The target is a YbhB/YbcL family Raf kinase inhibitor-like protein from Alphaproteobacteria. Its site consists almost entirely of loops, and the binder, a 79-residue miniprotein, meets it with two helices.

Target sequence: MAFTLESPAFGNGQTIPEPYVRNGGNLSPPLRWKDAPAGTRSFLLVVEDPDAPRGLFRHWAVYDIAAGRDRLPEGTAGPESFSQGVNDFGNAHYDGPQPPKGHGVHHYHFRLSALDVETLETGGETGIADLLAHAGPHTIATADLVGTYESR

Starting binder sequence: GKSEAEKREERIERLKYDLEMLSQFNQIRLANIARLEARLSDSEEAARIRKRIAITKRNYDLDLEVYKKKKAQLEEALQ

Computed backbone of the complex, before any changes:
């Protein structure tokens, strides 16, 4: 039984549909997971693009996700329901793919970390790189889903 | 394999696309900073807004440095 992350909207390695692209609908895609390890007390979700010019662009983070949850909805709600990191555009929400035309296929890594703490205690308004640094010592498992997108 | 001329052409095209993407990121960041600065009004909200501006400016500066390096590389490659 493996800790797995999937989306009902796209398969691993498949194209991210237009509702979830920044210049389309800009909604976060629905996500589901199962078989988190024993000892999980919260989750951190991060979305990254390693194909960006600086080598990594961080699109989204949701942290302090309760251990009893097994999904995030399409269009994940704001801070009243979920704590969200400040993405690399400066927004505390999802911003989807928008690679330039002709830049080729970009790979968007959705990574779910199972953590052995209930909260990351970051104080709010935290950049995603800092969230990952706080989560590192507490991470007991990860699950990955890759979506692709190319602007034509 | 590819000729030296084909390799040079591919490098030039990659640099042009990278510069376009970096410019796009920083245009979005400048718009976000302006929106956030327009909302500085409450001492508690102001502190939260300033922290978000600082994060955004840090990423702006990082991508500006990469932009300058790639711009210089493109100018050299075109000579």
């Amino acid at each position: 039984m493996a800790f797995t992350l999937e989306s009902p909207a796209f398969g691993n390695g498949q194209t991210i549909p237009e509702p979830y692209v920044r210049n389309g609908g800009n909604l976060s895609p629905p996500l589901r997971w199962k078989d988190a390890p024993a000892g999980t007390r919260s989750f951190l979700l991060v979305v990254e693009d390693p194909d960006a010019p600086r080598g990594l662009f961080r699109h989204w983070a949701v942290y302090d996700i309760a251990a009893g949850r097994d999904r995030l909805p399409e269009g994940t709600a704001g801070p009243e329901s979920f704590s969200q990191g400040v993405n690399d555009f400066g927004n505390a929400h999802y911003d989807g793919p928008q690679p330039p035309k002709g830049h080729g296929v970009h790979h968007y890594h959705f990574r779910l970390s199972a953590l052995d703490v209930e909260t990351l205690e970051t104080g709010g308004e935290t950049g995603i790189a800092d969230l990952l640094a706080h989560a590192g010592p507490h991470t007991i498992a990860t699950a990955d889903l890759v979506g692709t997108y190319e602007s034509r | 394999g590819k000729s030296e001329a084909e390799k040079r052409e591919e490098r030039i095209e990659r640099l042009k696309y990278d510069l376009e993407m970096l410019s796009q990121f920083n245009q979005i960041r400048l718009a976000n900073i302006a929106r956030l600065e327009a909302r500085l009004s409450d001492s508690e909200e102001a502190a939260r807004i300033r922290k978000r501006i600082a994060i955004t400016k840090r990423n702006y500066d990082l991508d500006l440095e990469v932009y300058k390096k790639k711009k210089a590389q493109l100018e050299e490659a075109l000579q």

The binder's first helix lies against target Pro53, Phe57, Phe89 and the loop around Pro100. Its second runs past target Arg54, Val86 and Glu125. All structures and outcomes here, including interface quality, are computed rather than measured. Each trial changes the binder and is compared with the parent sequence, the best design up to that point.

## Trial 1: Asn32 and Leu62

Alanine replaces Asn32, which hydrogen-bonds to the backbone of target Phe89, and aspartate replaces Leu62, which rests against target Arg54. For this variant, predicted binding deteriorates. Ala32 only grazes the target. Asp62 forms a salt bridge with target Arg54, but binder Asn59 loses its hydrogen bond to that arginine. The lost bonds may outweigh the new pairing, though the two changes cannot be separated.

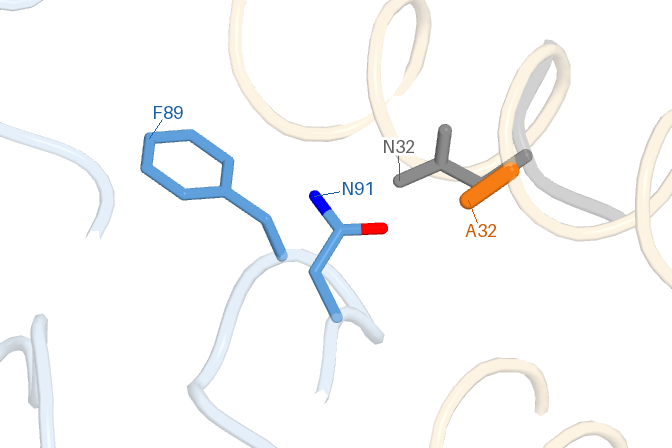
Alanine in place of Asn32 near target Phe89 and Asn91, with the old side chain gray, the new one orange and target residues blue. Each close-up shows one of several predicted models, with close polar atoms joined by dashes; the text follows the consensus of the predictions, so the two can differ.

## Trial 2: Leu22 and Ile55

Here lysine in place of Leu22 and valine in place of Ile55 are examined. The original residues touch target Pro53 and Val86, respectively. Predicted binding is greatly diminished, and no reliable bound arrangement emerges. A charge in a nonpolar contact is a plausible cause, but the shorter valine may contribute.

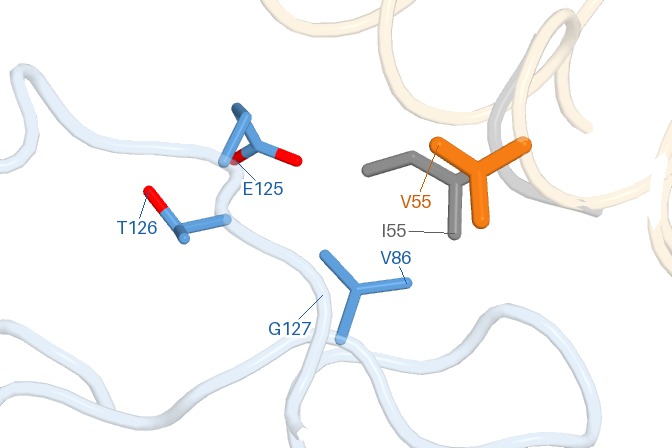
Valine in place of Ile55, overlaid on the parent's pose, near target Val86, Glu125, Thr126 and Gly127.

## Trial 3: Leu22

Valine alone takes the place of Leu22, beside target Pro53. The computed verdict is essentially unchanged binding. Valine still reaches the proline, so a smaller nonpolar side chain appears sufficient. The parent keeps leucine.

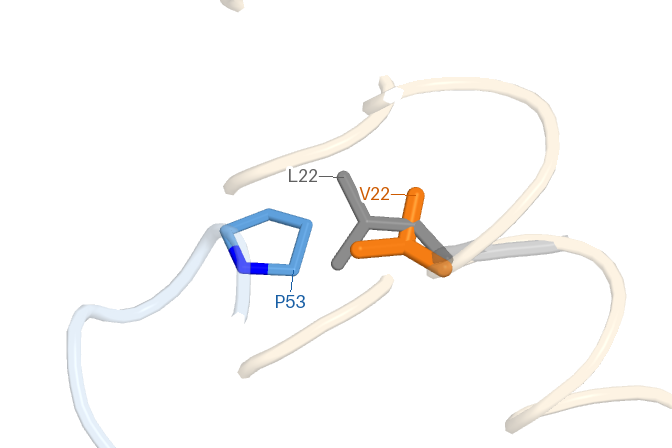
Valine in place of Leu22, beside target Pro53.

## Trial 4: Met21

Met21, on the first helix, touches target Pro53, Pro100 and His106. Tryptophan in its place is predicted to be favorable. The indole keeps both prolines, gives up His106, reaches target Ala52 and Phe57, and hydrogen-bonds to the backbone of target Gln98. Binder Phe25 also gains contact with Gln98, while some peripheral contacts disappear. A broad ring with a hydrogen-bond donor seems well suited to this proline-lined surface. Trp21 enters the parent sequence.

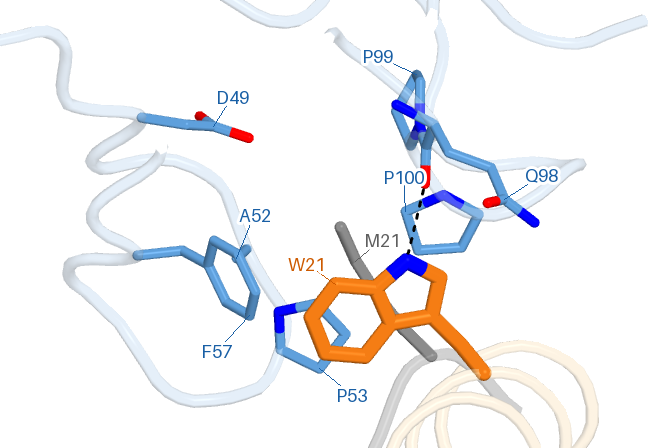
Tryptophan in place of Met21, among target Ala52, Pro53, Phe57, Gln98 and Pro100.

## Trial 5: Tyr17 and Ile55

Valine replaces Tyr17, which lies on target Lys101 and Gly102, and methionine replaces Ile55, which meets target Val86, Thr126 and Gly127. The modelled hold on the target stays about as it was. Val17 touches target Pro100 instead, while Met55 trades Gly127 for Glu125. Both positions may accept other nonpolar shapes, unless the effects cancel. Neither change is kept.

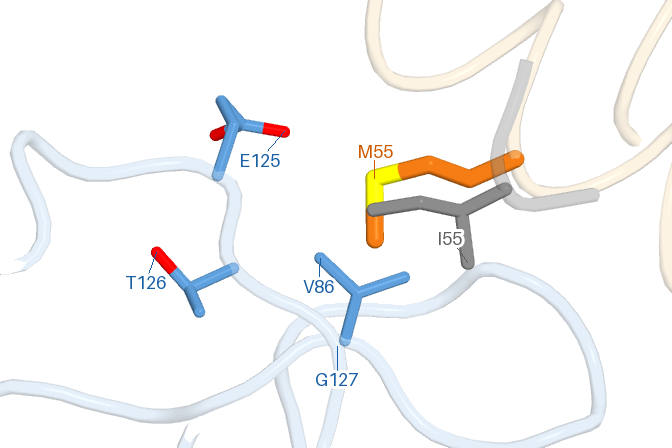
Methionine in place of Ile55, near target Val86, Glu125, Thr126 and Gly127.

## Trial 6: Leu22

Tryptophan is put in place of Leu22, the neighbor of target Pro53. Predicted binding deteriorates sharply, and the binder finds no dependable placement. Since leucine and valine both fit, the indole is probably too bulky here.

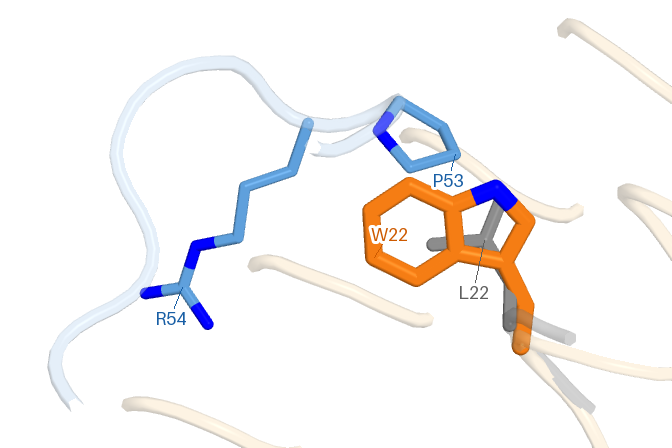
Tryptophan in place of Leu22, near target Pro53 and Arg54.

## Trial 7: Asn59

Asn59, on the second helix, hydrogen-bonds to target Arg54 and touches target Asp88. With glutamine in its place, computed binding is enhanced. The partners remain the same, so the contacts do not explain the gain, although a longer side chain might position the amide more comfortably. Gln59 joins the parent sequence.

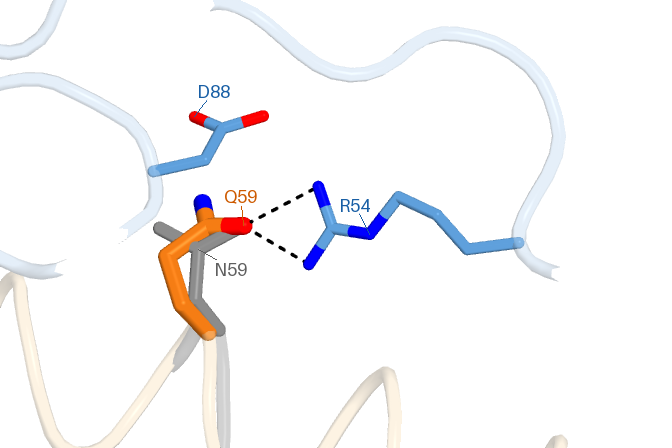
Glutamine in place of Asn59, with target Arg54 and Asp88.

## Trial 8: Lys51

Aspartate replaces Lys51, which hydrogen-bonds to the backbone of target Gly124 and Glu125. The predicted verdict is much the same binding. Asp51 still touches Glu125, but the hydrogen bonds vanish, as does the salt bridge from binder Arg48 to that glutamate. These interactions appear dispensable. The parent retains lysine.

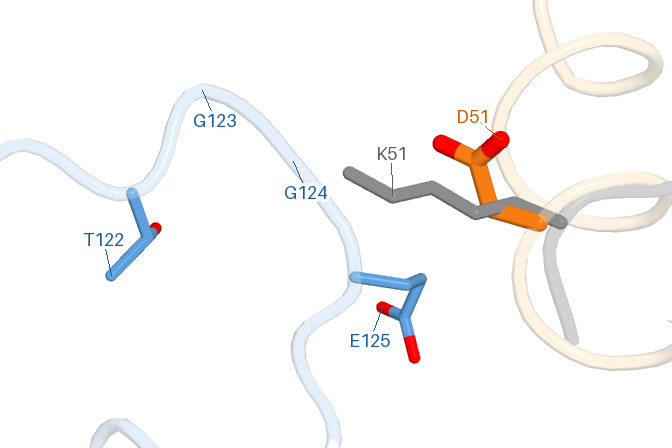
Aspartate in place of Lys51, beside target Gly123, Gly124 and Glu125.

## Trial 9: Tyr17 and Trp21

Tryptophan replaces Tyr17, next to target Lys101 and Gly102, while aspartate replaces Trp21, which spans target Ala52, Pro53, Phe57, Gln98 and Pro100. The pair is computed to be strongly unfavorable. Trp17 preserves the tyrosine's contacts, whereas Asp21 keeps only the prolines. A small charged group on that nonpolar surface is the likelier cause, though it is not tested alone.

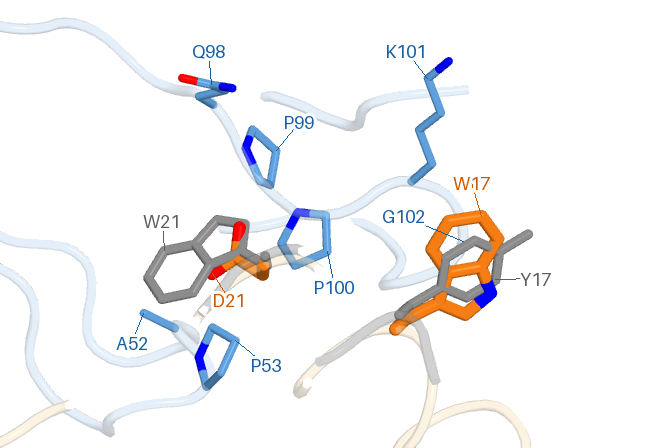
Tryptophan in place of Tyr17 and aspartate in place of Trp21, near target Pro53, Pro100, Lys101 and Gly102.

## Trial 10: Phe25

Phe25 nestles against target Phe57, Phe89 and Gln98. Aspartate in its place leaves the predicted hold far looser. Asp25 retains only Phe89, and binder Trp21 loses both its contact with target Phe57 and its hydrogen bond to target Gln98. The phenyl ring apparently completes an aromatic cluster and supports the tryptophan.

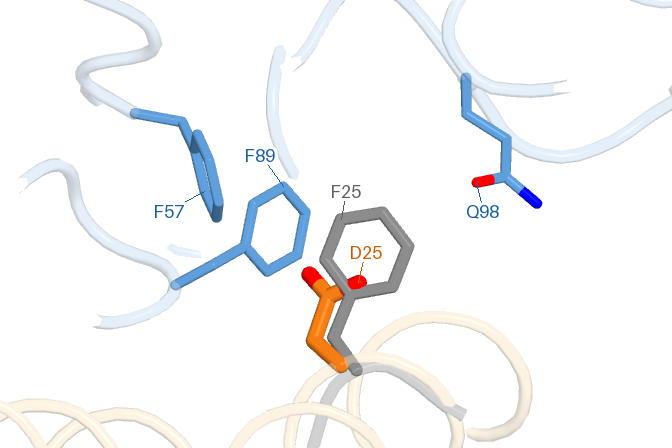
Aspartate in place of Phe25, with target Phe57, Phe89 and Gln98.

## Trial 11: Ile55

Asparagine replaces Ile55, now in contact with target Val86 and Thr126. For this variant, binding probably deteriorates. Asn55 hydrogen-bonds to the backbone of target Glu125 but abandons both earlier partners. The bond seems a poor exchange for the nonpolar packing that isoleucine and methionine each provide.

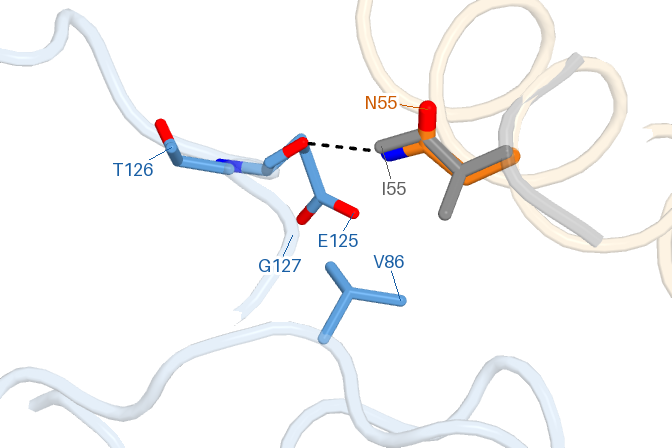
Asparagine in place of Ile55, near target Val86, Glu125 and Thr126.

## Trial 12: Trp21

Here methionine returns in place of Trp21, whose ring lies between target Pro53, Phe57 and Pro100. Modelled binding is greatly diminished. Methionine touches the prolines and target His106, but misses target Ala52, Phe57 and the Gln98 backbone. The tryptophan's advantage thus persists alongside binder Gln59.

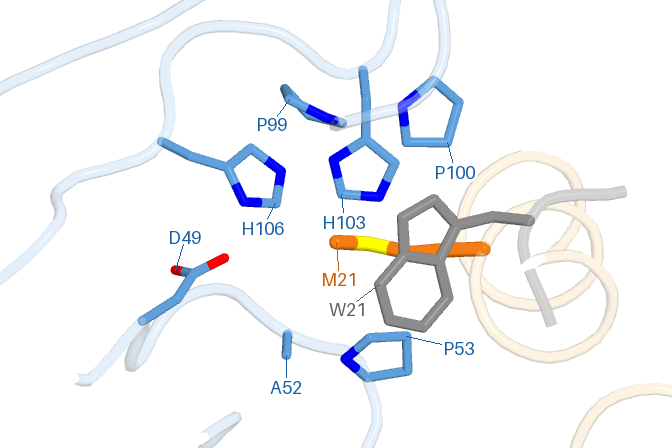
Methionine in place of Trp21, near target Pro53, Pro100 and His106.

## Trial 13: Trp21

Valine is tried in place of Trp21, in the same hollow beside target Phe57. The computed verdict is much reduced binding. Valine reaches only target Pro53 and Pro100, and binder Asp18 loses its hydrogen bond to target His103. As with methionine, nonpolar character seems insufficient without the indole's breadth and hydrogen bond.

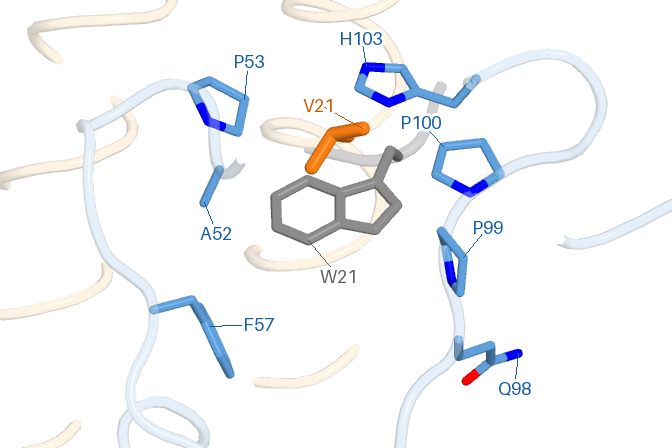
Valine in place of Trp21, near target Pro53, Phe57, Gln98 and Pro100.

## Trial 14: Asp63

Asp63 forms a salt bridge with target Arg54. Glutamate in its place is predicted to be highly unfavorable. The bridge survives, and the only loss is a hydrogen bond from binder Gln24 to target Gln98, which hardly explains so large an effect. The extra length may strain the fit.

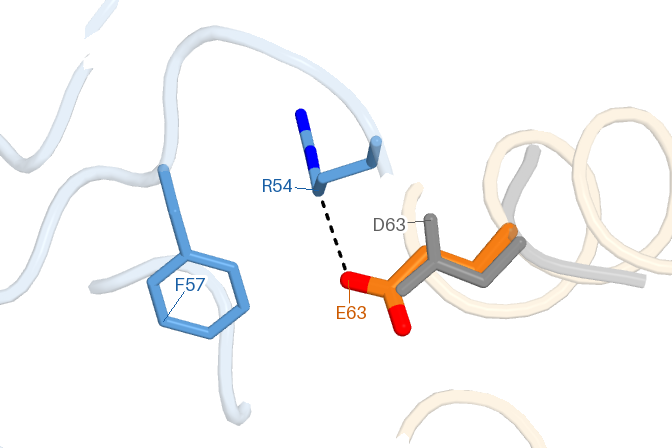
Glutamate in place of Asp63, near target Arg54 and Phe57.

## Trial 15: Lys70

Arginine replaces Lys70, which leans on target Pro53 from the second helix. This leaves the modelled hold looser. Arg70 hydrogen-bonds to the proline's backbone instead of packing against it. The polar contact may be worth less than the packing, but the cause is uncertain.

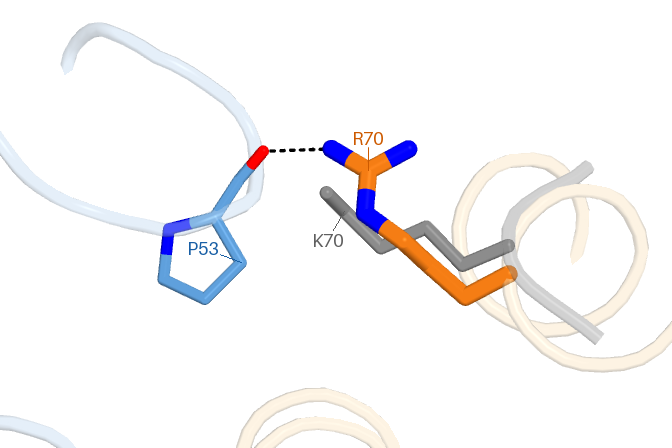
Arginine in place of Lys70, beside target Pro53.

## Trial 16: Asn32

Aspartate replaces Asn32, the hydrogen-bond partner of the target Phe89 backbone. Binding is expected to deteriorate. Asp32 merely brushes target Asn91, while binder Phe25 and Ile28 lose contact with target Phe57 and Phe89, respectively. Like alanine, aspartate has no side-chain donor, which probably costs it the backbone bond.

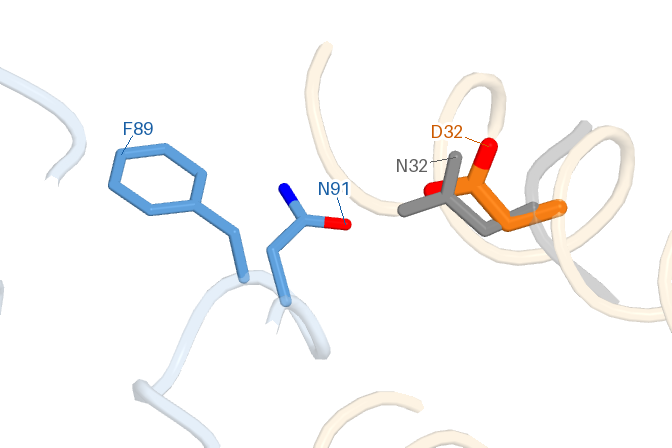
Aspartate in place of Asn32, near target Phe89 and Asn91.

## Trial 17: Lys51

Here histidine is examined in place of Lys51, which bonds to the backbone of target Gly124 and Glu125. Predicted binding is diminished. His51 keeps the Glu125 bond, but the Gly124 bond and binder Arg48's salt bridge disappear. Aspartate loses those too without penalty, so the contacts leave this result unexplained.

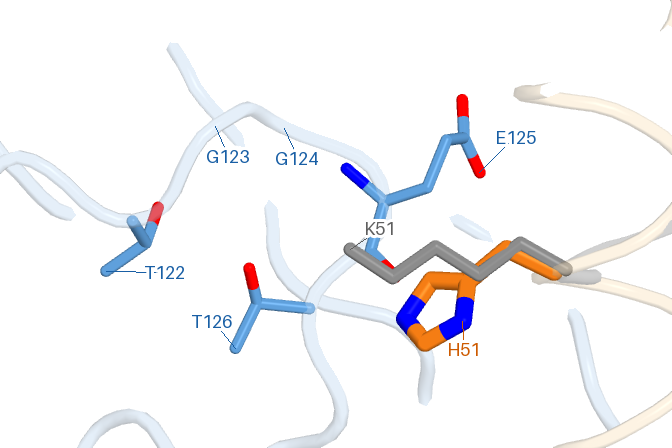
Histidine in place of Lys51, beside target Gly123, Gly124 and Glu125.

## Trial 18: Arg29

Proline replaces Arg29, which lies on target Phe89 and hydrogen-bonds to the backbone of target Asp88, despite the nearby positive charge of target Arg54. The predicted verdict is severely reduced binding, with no trustworthy complex. Proline cannot make that bond and probably distorts the first helix as well.

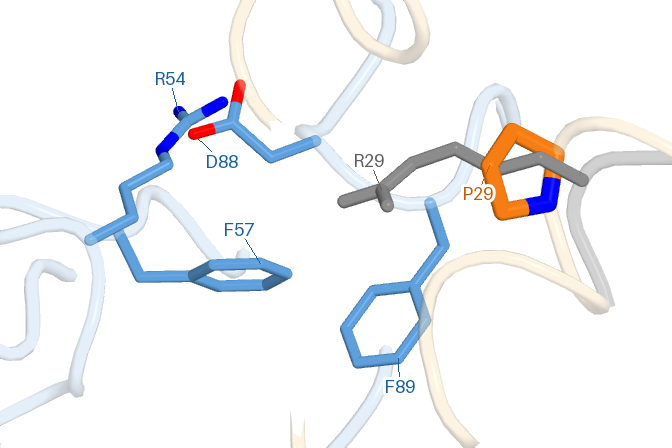
Proline in place of Arg29, near target Arg54, Asp88 and Phe89.

## Trial 19: Ser43 and Arg52

Glutamate replaces Ser43, which has no lasting target contact, and histidine replaces Arg52, which touches target Val86 and forms a salt bridge with target Glu125. The combination is computed to be favorable. Glu43 also stays clear of the target. His52 keeps Val86 and exchanges the salt bridge for a hydrogen bond to the backbone of target Gly90. The compact ring may suit this loop, though neither change is isolated. Both are kept.

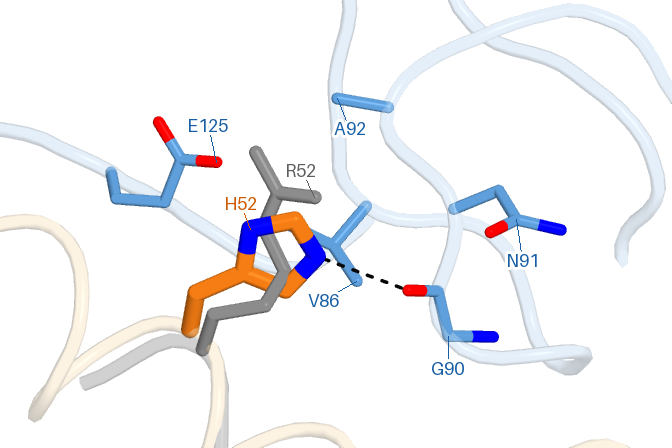
Histidine in place of Arg52, near target Val86, Gly90 and Glu125.

## The resulting design

The best design carries Trp21, Glu43, His52 and Gln59. It is predicted to bind far better than the starting design, with a confidently modelled interface.

Final binder sequence: GKSEAEKREERIERLKYDLEWLSQFNQIRLANIARLEARLSDEEEAARIRKHIAITKRQYDLDLEVYKKKKAQLEEALQ

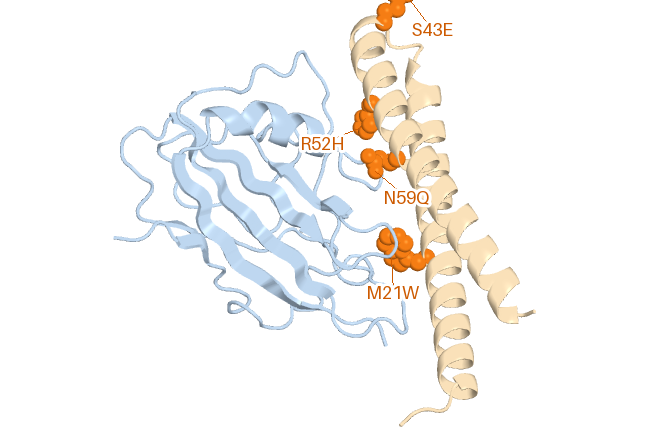
The final complex, with the target pale blue, the binder pale orange and side chains that differ from the start as orange spheres.

## What the target asks of a binder

The predictions favor an aromatic center on the binder's first helix: tryptophan at 21, covering target Pro53, Phe57 and Pro100 and bonding to the Gln98 backbone, and phenylalanine at 25, against target Phe57 and Phe89. Binder position 22 suits a modest nonpolar residue, while Arg29 and Asn32 supply hydrogen bonds to the target backbone at Asp88 and Phe89.

On the second helix, the models prefer glutamine at 59 and aspartate at 63 facing target Arg54, a nonpolar residue at 55 against target Val86, and lysine at 70. Histidine at 52 is favored as tested, together with glutamate at 43.

The predictions argue against smaller residues at binder position 21, great bulk at 22, aspartate at 25 or 32, proline at 29 and histidine at 51. They also discourage trading packing for a hydrogen bond at 55 or 70, and lengthening the acid at 63, even though its charge is preserved.